The target is holo-[acyl-carrier-protein] synthase from the Parcubacteria group.

Target sequence: MNFDINKLFVGIDLVEVDRFKDIEKQKKFIDNIFSKREINDCRGKNSFEESLAGRFAGKEAVKKTVEESIKFNEIEIINNKNGVPRVNFLNKKMSEKYKSIISISHLKSIAQAICITYKKT

Starting minibinder: DDDDDELKELFNNLKELIKEYYEELGKDEFKKLLKKAGLSKDEIKKVMKMVEKIVKDEDDDEEIYANLEFAKLLQLLVNALRKYKKQQ

Computed backbone of the complex, before any changes:
């Protein structure tokens, strides 16, 4: 495997969970950032607000690792069967160009994310 | 399922790449690489600790993912290695 450090990027972001309180007052903002699938995935968790904050931090971290100016709604983060968050680029050109892995964790009122992105092309 | 295998492969490849640079350069030249990339003395000390754990296979993937400090150190390291590679 010809693994090239020049194609490897790391992004980090922190988000306060309180940004996602009062969902009803923020519906337009939430709908512009998250897909229906992401919102439904977050509703299955103990803390909806923490889950949303984690996904937002994840999207911010991803955006820092790619060359393109990508919108939040072009990145989808869904937990797999084991509860591991997975990054989906909804733009086919982006999904063919990049592979991103992400870790999301919470410490008190802060959601944090790290993203490692490899540029395949 | 295939994406999970790709994630594990990516992380393992990164650790192997770090090991290769460390074995090629040795401790002192690795520290010089970090200093040339702009890391402070404190950052260099912390990055070297992380790298030595990876080289000894004493690292824990959860430690990297769950600890913001290690995530930041990894970012600094990757950026430094990229700068070094470009100068070759």

Every structure and outcome here is a computed prediction, and none rests on measurement.

## Mutant 1: L7I, F11Y, L81Q

Binder Leu7 rests on target Ile101, Phe11 grazes Ile116, and Leu81 lies against Ile5. All told, this mutant is predicted to bind more weakly than the starting design, which remains the incumbent. It cannot be placed reliably on the target. F11Y and L81Q both put polar groups beside hydrophobic residues, a plausible cost, but no swap is isolated.

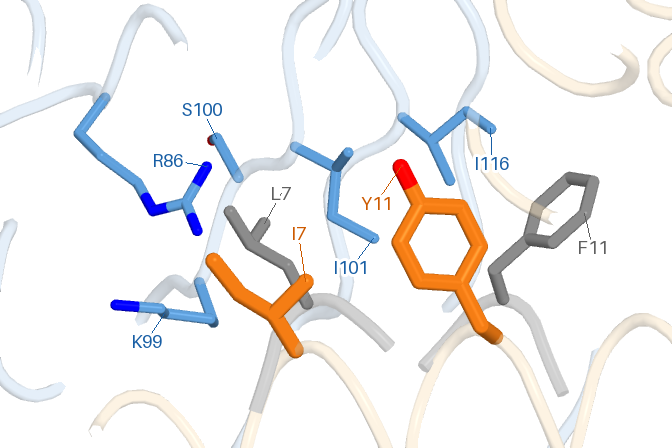
L7I and F11Y near target Ile101 and Ile116, with old side chains gray, new ones orange and target residues blue. These views use one predicted model apiece and draw its polar contacts as dashes; the description keeps to bonds found in a majority of the models.

## Mutant 2: N13Q, K72E, V78F

Binder Asn13 touches target Phe3, Lys72 meets Ile12, and Val78 sits on Leu8 and Val10. Following these swaps, the modelled complex shows impaired binding, and they are dropped. All keep their partners, while Phe78 and binder Tyr21 also reach target Ile5. The contacts do not explain the loss, though ring bulk or the charge reversal could contribute.

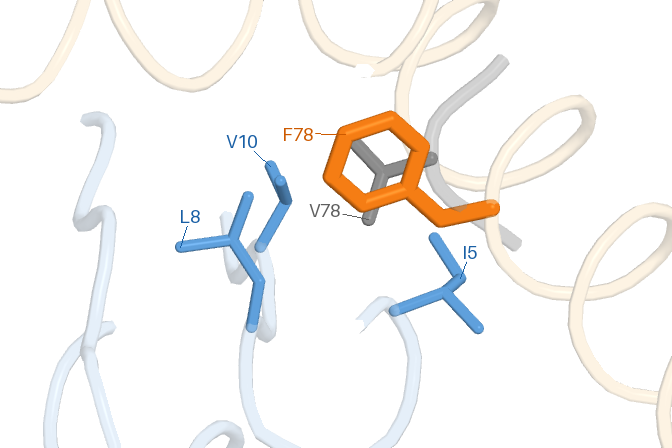
V78F beside target Ile5, Leu8 and Val10.

## Mutant 3: D4I, L17I, R82K

Binder Asp4 skims target Asn80, Asn82 and Arg86, and Leu17 covers Phe3 and Ile5. Binder Arg82 lies against Asn6 and Phe9 and hydrogen-bonds to the Leu8 backbone. Introduced together, the swaps are a neutral change for predicted binding, so the incumbent stays. Ile4 has no lasting partner, Ile17 keeps the leucine's contacts, and Lys82 trades Phe9 for Ile5 while preserving the hydrogen bond. Small gains and losses may cancel.

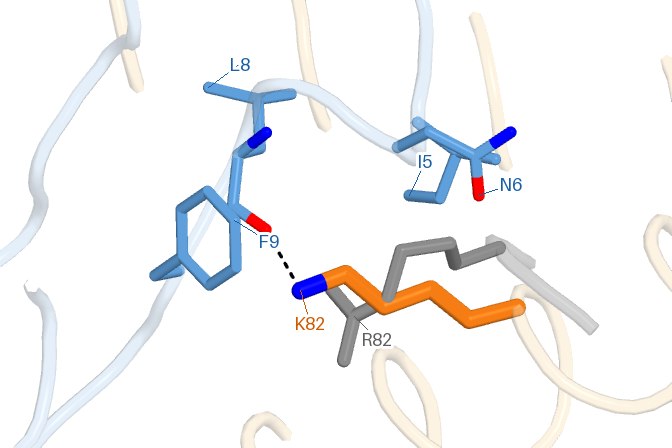
R82K beside target Ile5, Asn6, Leu8 and Phe9.

## Mutant 4: D3T

Binder Asp3 only brushes target Arg86 and Lys99. All told, the D3T mutant is expected to bind no differently, and it is set aside. Thr3 makes no consistent contact, while binder Leu10 picks up target Ile116. The acid was probably too loosely engaged for its loss to matter.

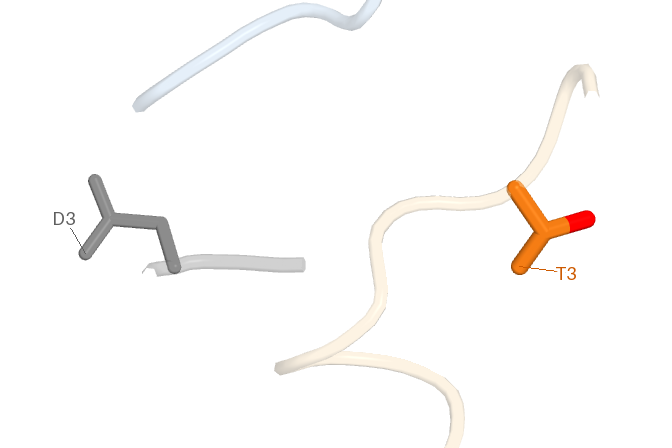
D3T, with the old binder overlaid on the new pose and no target residue near enough to draw.

## Mutant 5: L81N

Binder Leu81, on helix 4, leans against target Ile5. Following L81N, predicted binding is impaired, and the leucine stays. As with mutant 1, which put glutamine here, no trustworthy pose emerges. This time the swap stands alone, suggesting that Ile5 needs a hydrophobic partner that a polar amide cannot supply.

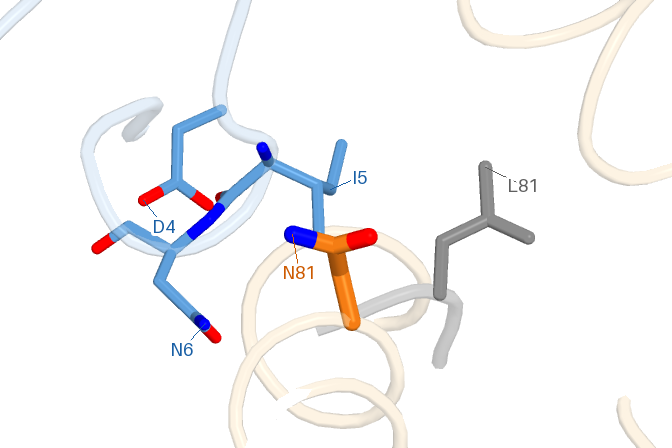
L81N near target Asp4, Ile5 and Asn6, with the mutant overlaid on the earlier design's pose.

## Mutant 6: L7A, K85E

Binder Leu7 touches target Ile101, and Lys85 touches Ile5. Introduced into this binder, the pair is a predicted improvement, and the mutant becomes the incumbent. Ala7 and Glu85 keep the same partners, so the contacts leave the gain unexplained. A smaller residue may let helix 1 settle more comfortably against Ile101, but either swap could be responsible.

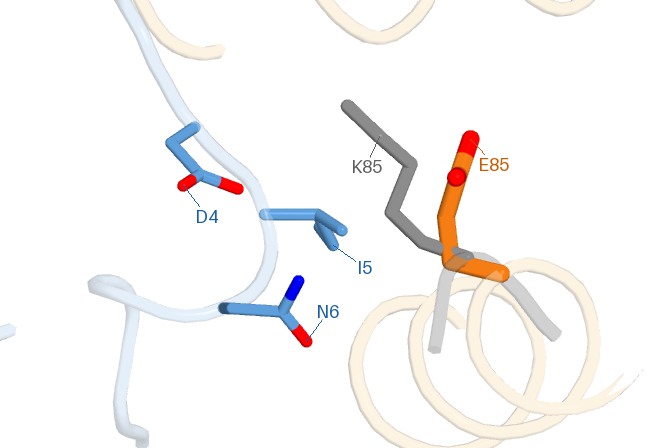
K85E near target Asp4, Ile5 and Asn6.

## Mutant 7: R82K

Binder Arg82 contacts target Asn6 and Phe9 and donates a hydrogen bond to the Leu8 backbone. All told, the R82K mutant binds more strongly in the model and takes over as incumbent. Lys82 keeps the hydrogen bond and Asn6, exchanging Phe9 for Ile5. Its slimmer tip may fit this spot better than a flat guanidinium group. In mutant 3, the accompanying swaps or the different background may have hidden the benefit.

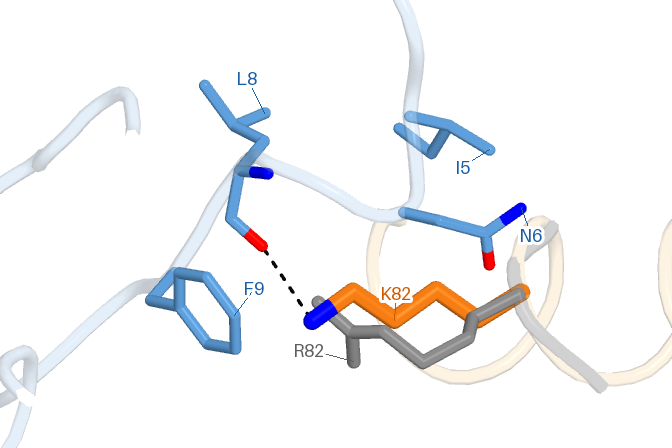
R82K among target Ile5, Asn6, Leu8 and Phe9.

## Mutant 8: Q75H

Binder Gln75 lies over target Val10 and hydrogen-bonds to its backbone. Following Q75H, the complex shows impaired predicted binding, and the swap is discarded. His75 touches Val10 and Ile12 but lacks the hydrogen bond. Along the same helix, Ala71 loses target Ile12, Leu74 loses Ile116, and Lys82 loses Asn6. The rigid ring probably cannot reach the strand's backbone as glutamine does, and may shift the helix.

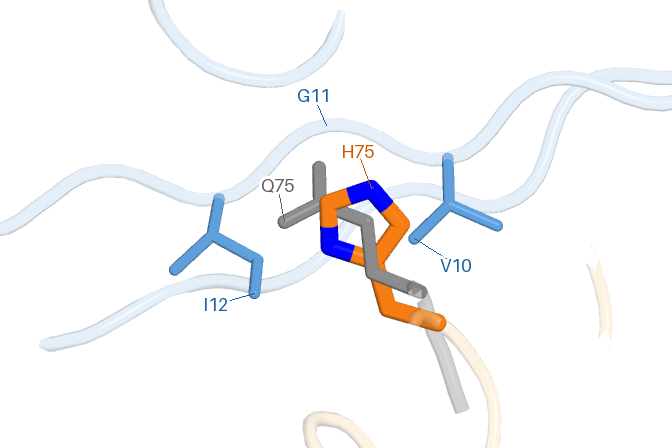
Q75H beside target Val10, Gly11 and Ile12.

## Mutant 9: D4Y, V78R, K82T

In the incumbent, binder Asp4 hydrogen-bonds to target Asn80 and forms a salt bridge with Arg86. Val78 contacts Ile5, Leu8 and Val10, while Lys82 meets Ile5 and Asn6 and bonds to the Leu8 backbone. Together, the swaps are a setback for predicted binding and are not kept.

Tyr4 holds no partner, and the short Thr82 loses the backbone bond. Arg78 takes over that bond and trades Val10 for Phe9, but brings charge into a hydrophobic patch. Any of these changes could contribute.

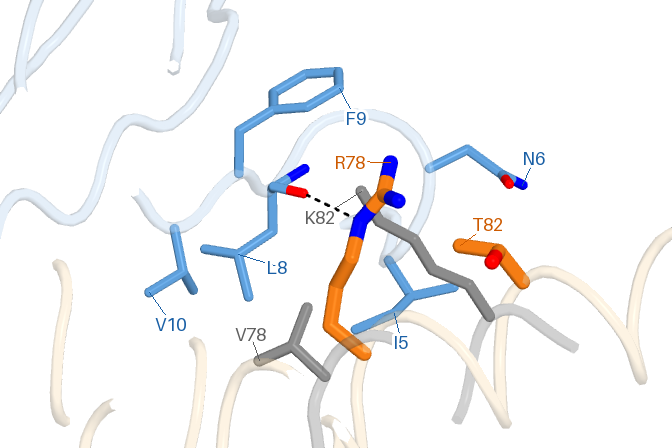
V78R and K82T near target Ile5, Asn6, Leu8, Phe9 and Val10.

## Mutant 10: A66L

Binder Ala66, in the loop before helix 4, is in faint contact with target Ser103 and Ser105. All told, the A66L mutant is predicted to bind no differently, and the incumbent holds. Leu66 reaches Ile114 and Ile116 and makes a backbone hydrogen bond with Ser103, but binder Leu68 loses target Leu14. The loop may simply be exchanging one foothold for another.

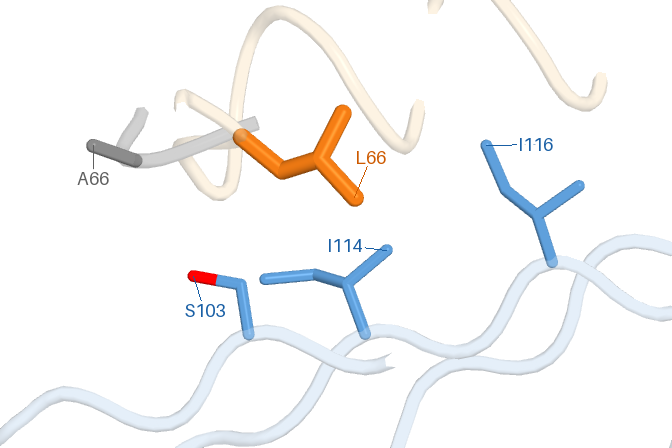
A66L near target Ser103, Ile114 and Ile116, with the old binder overlaid on the new pose.

## Mutant 11: A66L, V78I

Binder Ala66 grazes target Ser103 and Ser105, and Val78 nestles among Ile5, Leu8 and Val10. Following both swaps, computed binding is essentially unchanged, and neither is adopted. Leu66 bonds to Ser103 and touches Ile116, while binder Tyr65 loses its own Ser103 bond. Ile78 keeps Ile5 and Leu8 but leaves Val10. Since A66L alone is neutral, isoleucine seems tolerated at 78, probably because it resembles valine.

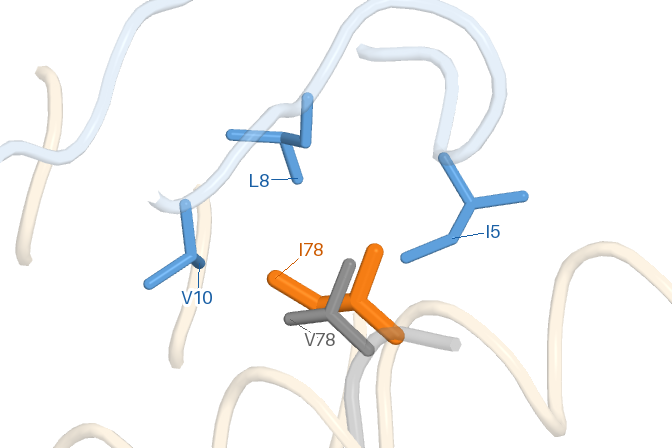
V78I beside target Ile5, Leu8 and Val10.

## Mutant 12: L10R, A66S

Binder Leu10 sits among target Phe3, Lys99, Ile101 and Tyr118, and Ala66 skims Ser103 and Ser105. Introduced into this binder, the pair is a large predicted setback and is rejected. Arg10 retains only Tyr118, while Ser66 remains marginal, near Ser103 and Gln112. The likelier culprit is arginine, whose charge suits neither this hydrophobic cluster nor the nearby Lys99.

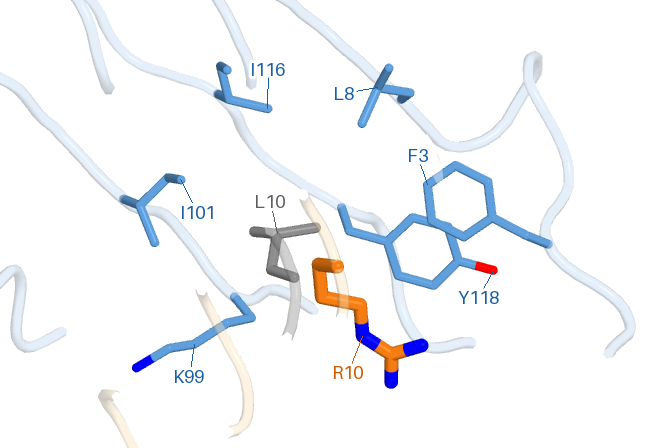
L10R among target Phe3, Lys99, Ile101 and Tyr118.

## Mutant 13: E6D, L10R, Y84R

Binder Glu6 rests against target Lys99, Leu10 occupies the cluster around Phe3, Ile101 and Tyr118, and Tyr84 has no regular partner. All told, this mutant is expected to bind far more weakly, and it is dropped. Asp6 only brushes Lys99, Arg10 hardly reaches Phe3 and Tyr118, and Arg84 stays unengaged. Binder Leu74 also loses target Ile116. L10R is common to this mutant and the previous one, which implicates it without isolating it.

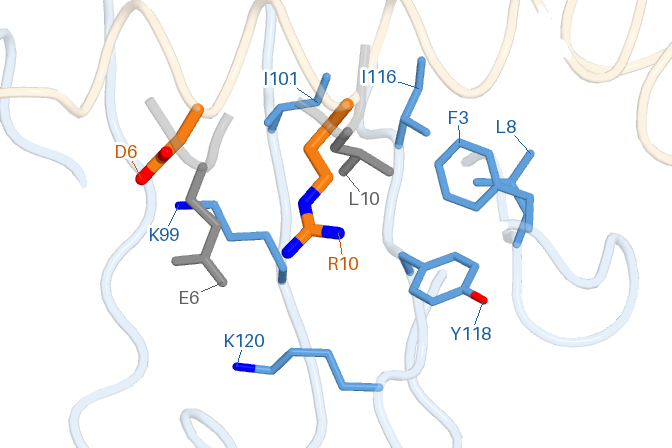
L10R and E6D near target Phe3, Lys99, Ile101 and Tyr118.

## Mutant 14: E6D

Binder Glu6 lies alongside target Lys99. Following E6D, the complex shows unchanged predicted binding, so glutamate stays. Asp6 still meets Lys99, and binder Leu10 adds target Ile116. Either acid appears to suit the lysine, which strengthens the case against L10R in mutant 13.

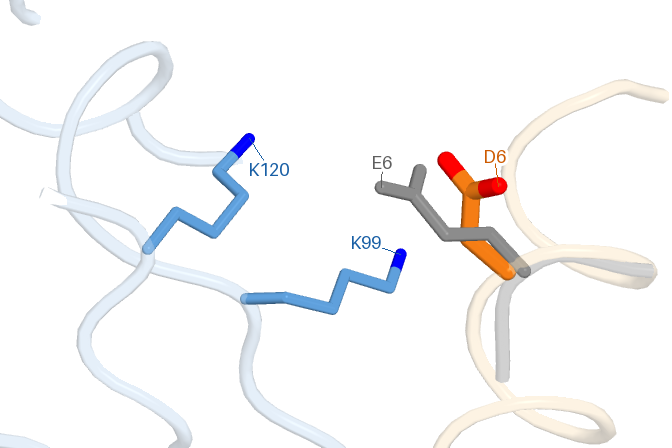
E6D near target Lys99 and Lys120.

## Mutant 15: L14I, A66L, N67S

Binder Leu14 contacts target Leu8 and Ile116, Ala66 grazes Ser103 and Ser105, and Asn67 has no stable partner. Introduced together, the swaps improve predicted binding, and this mutant becomes the incumbent.

Ile14 keeps Leu8 and trades Ile116 for Phe3, Leu66 settles on Ser103, and Ser67 brushes Ile114. Binder Leu68 moves from target Leu14 to Ile12, Tyr65 loosens from Ser103, and Val78 leaves Val10. A66L is neutral alone, so the gain probably needs L14I, N67S or a combination. A better fit of isoleucine against Phe3 and Leu8 is one possibility.

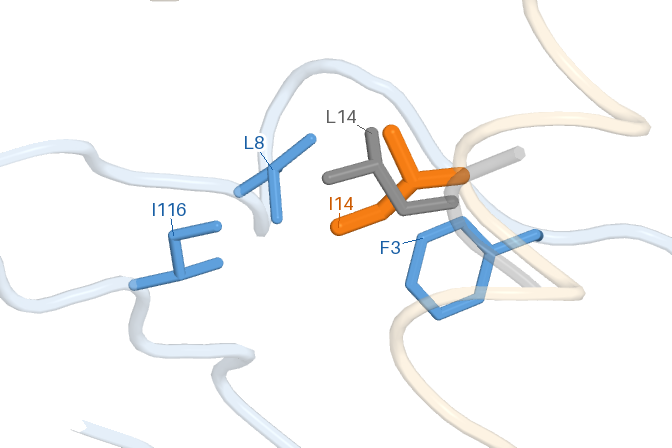
L14I beside target Phe3, Leu8 and Ile116.

## Mutant 16: K53R, Y65M

Binder Lys53, on helix 3, makes no sustained contact with the target, and Tyr65 now only skims Ser103. All told, the mutant is predicted to bind no differently, and the incumbent stands. Arg53 is likewise unengaged, and Met65 just grazes Ile114. Both positions seem too peripheral here to matter much.

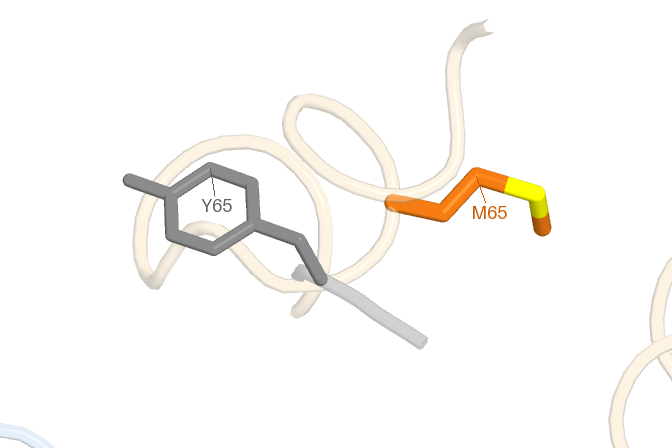
Y65M, with the old binder overlaid on the new pose and no target residue near enough to draw.

## The resulting design

The best design overall is mutant 15, carrying L7A, L14I, A66L, N67S, R82K and K85E. Its interface is modelled with confidence, and it is predicted to bind far more strongly than the starting design.

Final sequence: DDDDDEAKELFNNIKELIKEYYEELGKDEFKKLLKKAGLSKDEIKKVMKMVEKIVKDEDDDEEIYLSLEFAKLLQLLVNALKKYEKQQ

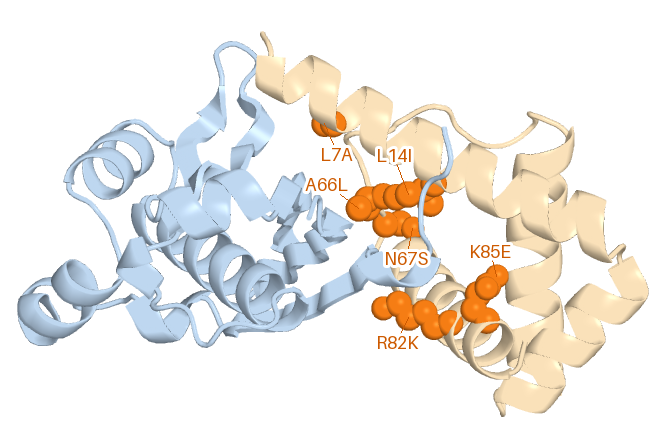
The whole final complex, with the target pale blue, the binder pale orange and side chains that differ from the start as orange spheres.

## What this target wants

The predictions favor two helices covering the target's hydrophobic N-terminal segment and neighboring strands. On binder helix 1, they favor leucine at 10 against target Phe3, Ile101 and Tyr118, and aliphatic residues at 14 and 17 against Phe3, Leu8 and Ile5. Alanine at 7 suffices for Ile101. On helix 4, Leu68, Ala71 and Leu74 cover target Val10, Ile12, Ile114 and Ile116, while valine or isoleucine at 78 and leucine at 81 cover Ile5 and Leu8.

They also favor polar side chains that reach the target's backbone: glutamine at 75 for Val10, and lysine over arginine at 82 for Leu8. Acids at binder positions 3, 4 and 6 complement target Arg86 and Lys99, although D3T and E6D each have little predicted effect. The loop at 65 to 67 appears more forgiving.

The models argue most clearly against arginine at 10, a polar amide at 81 and histidine at 75. Phenylalanine and arginine at 78 are also suspect, though each is seen only alongside other swaps. Extra contacts alone do not assure better predicted binding.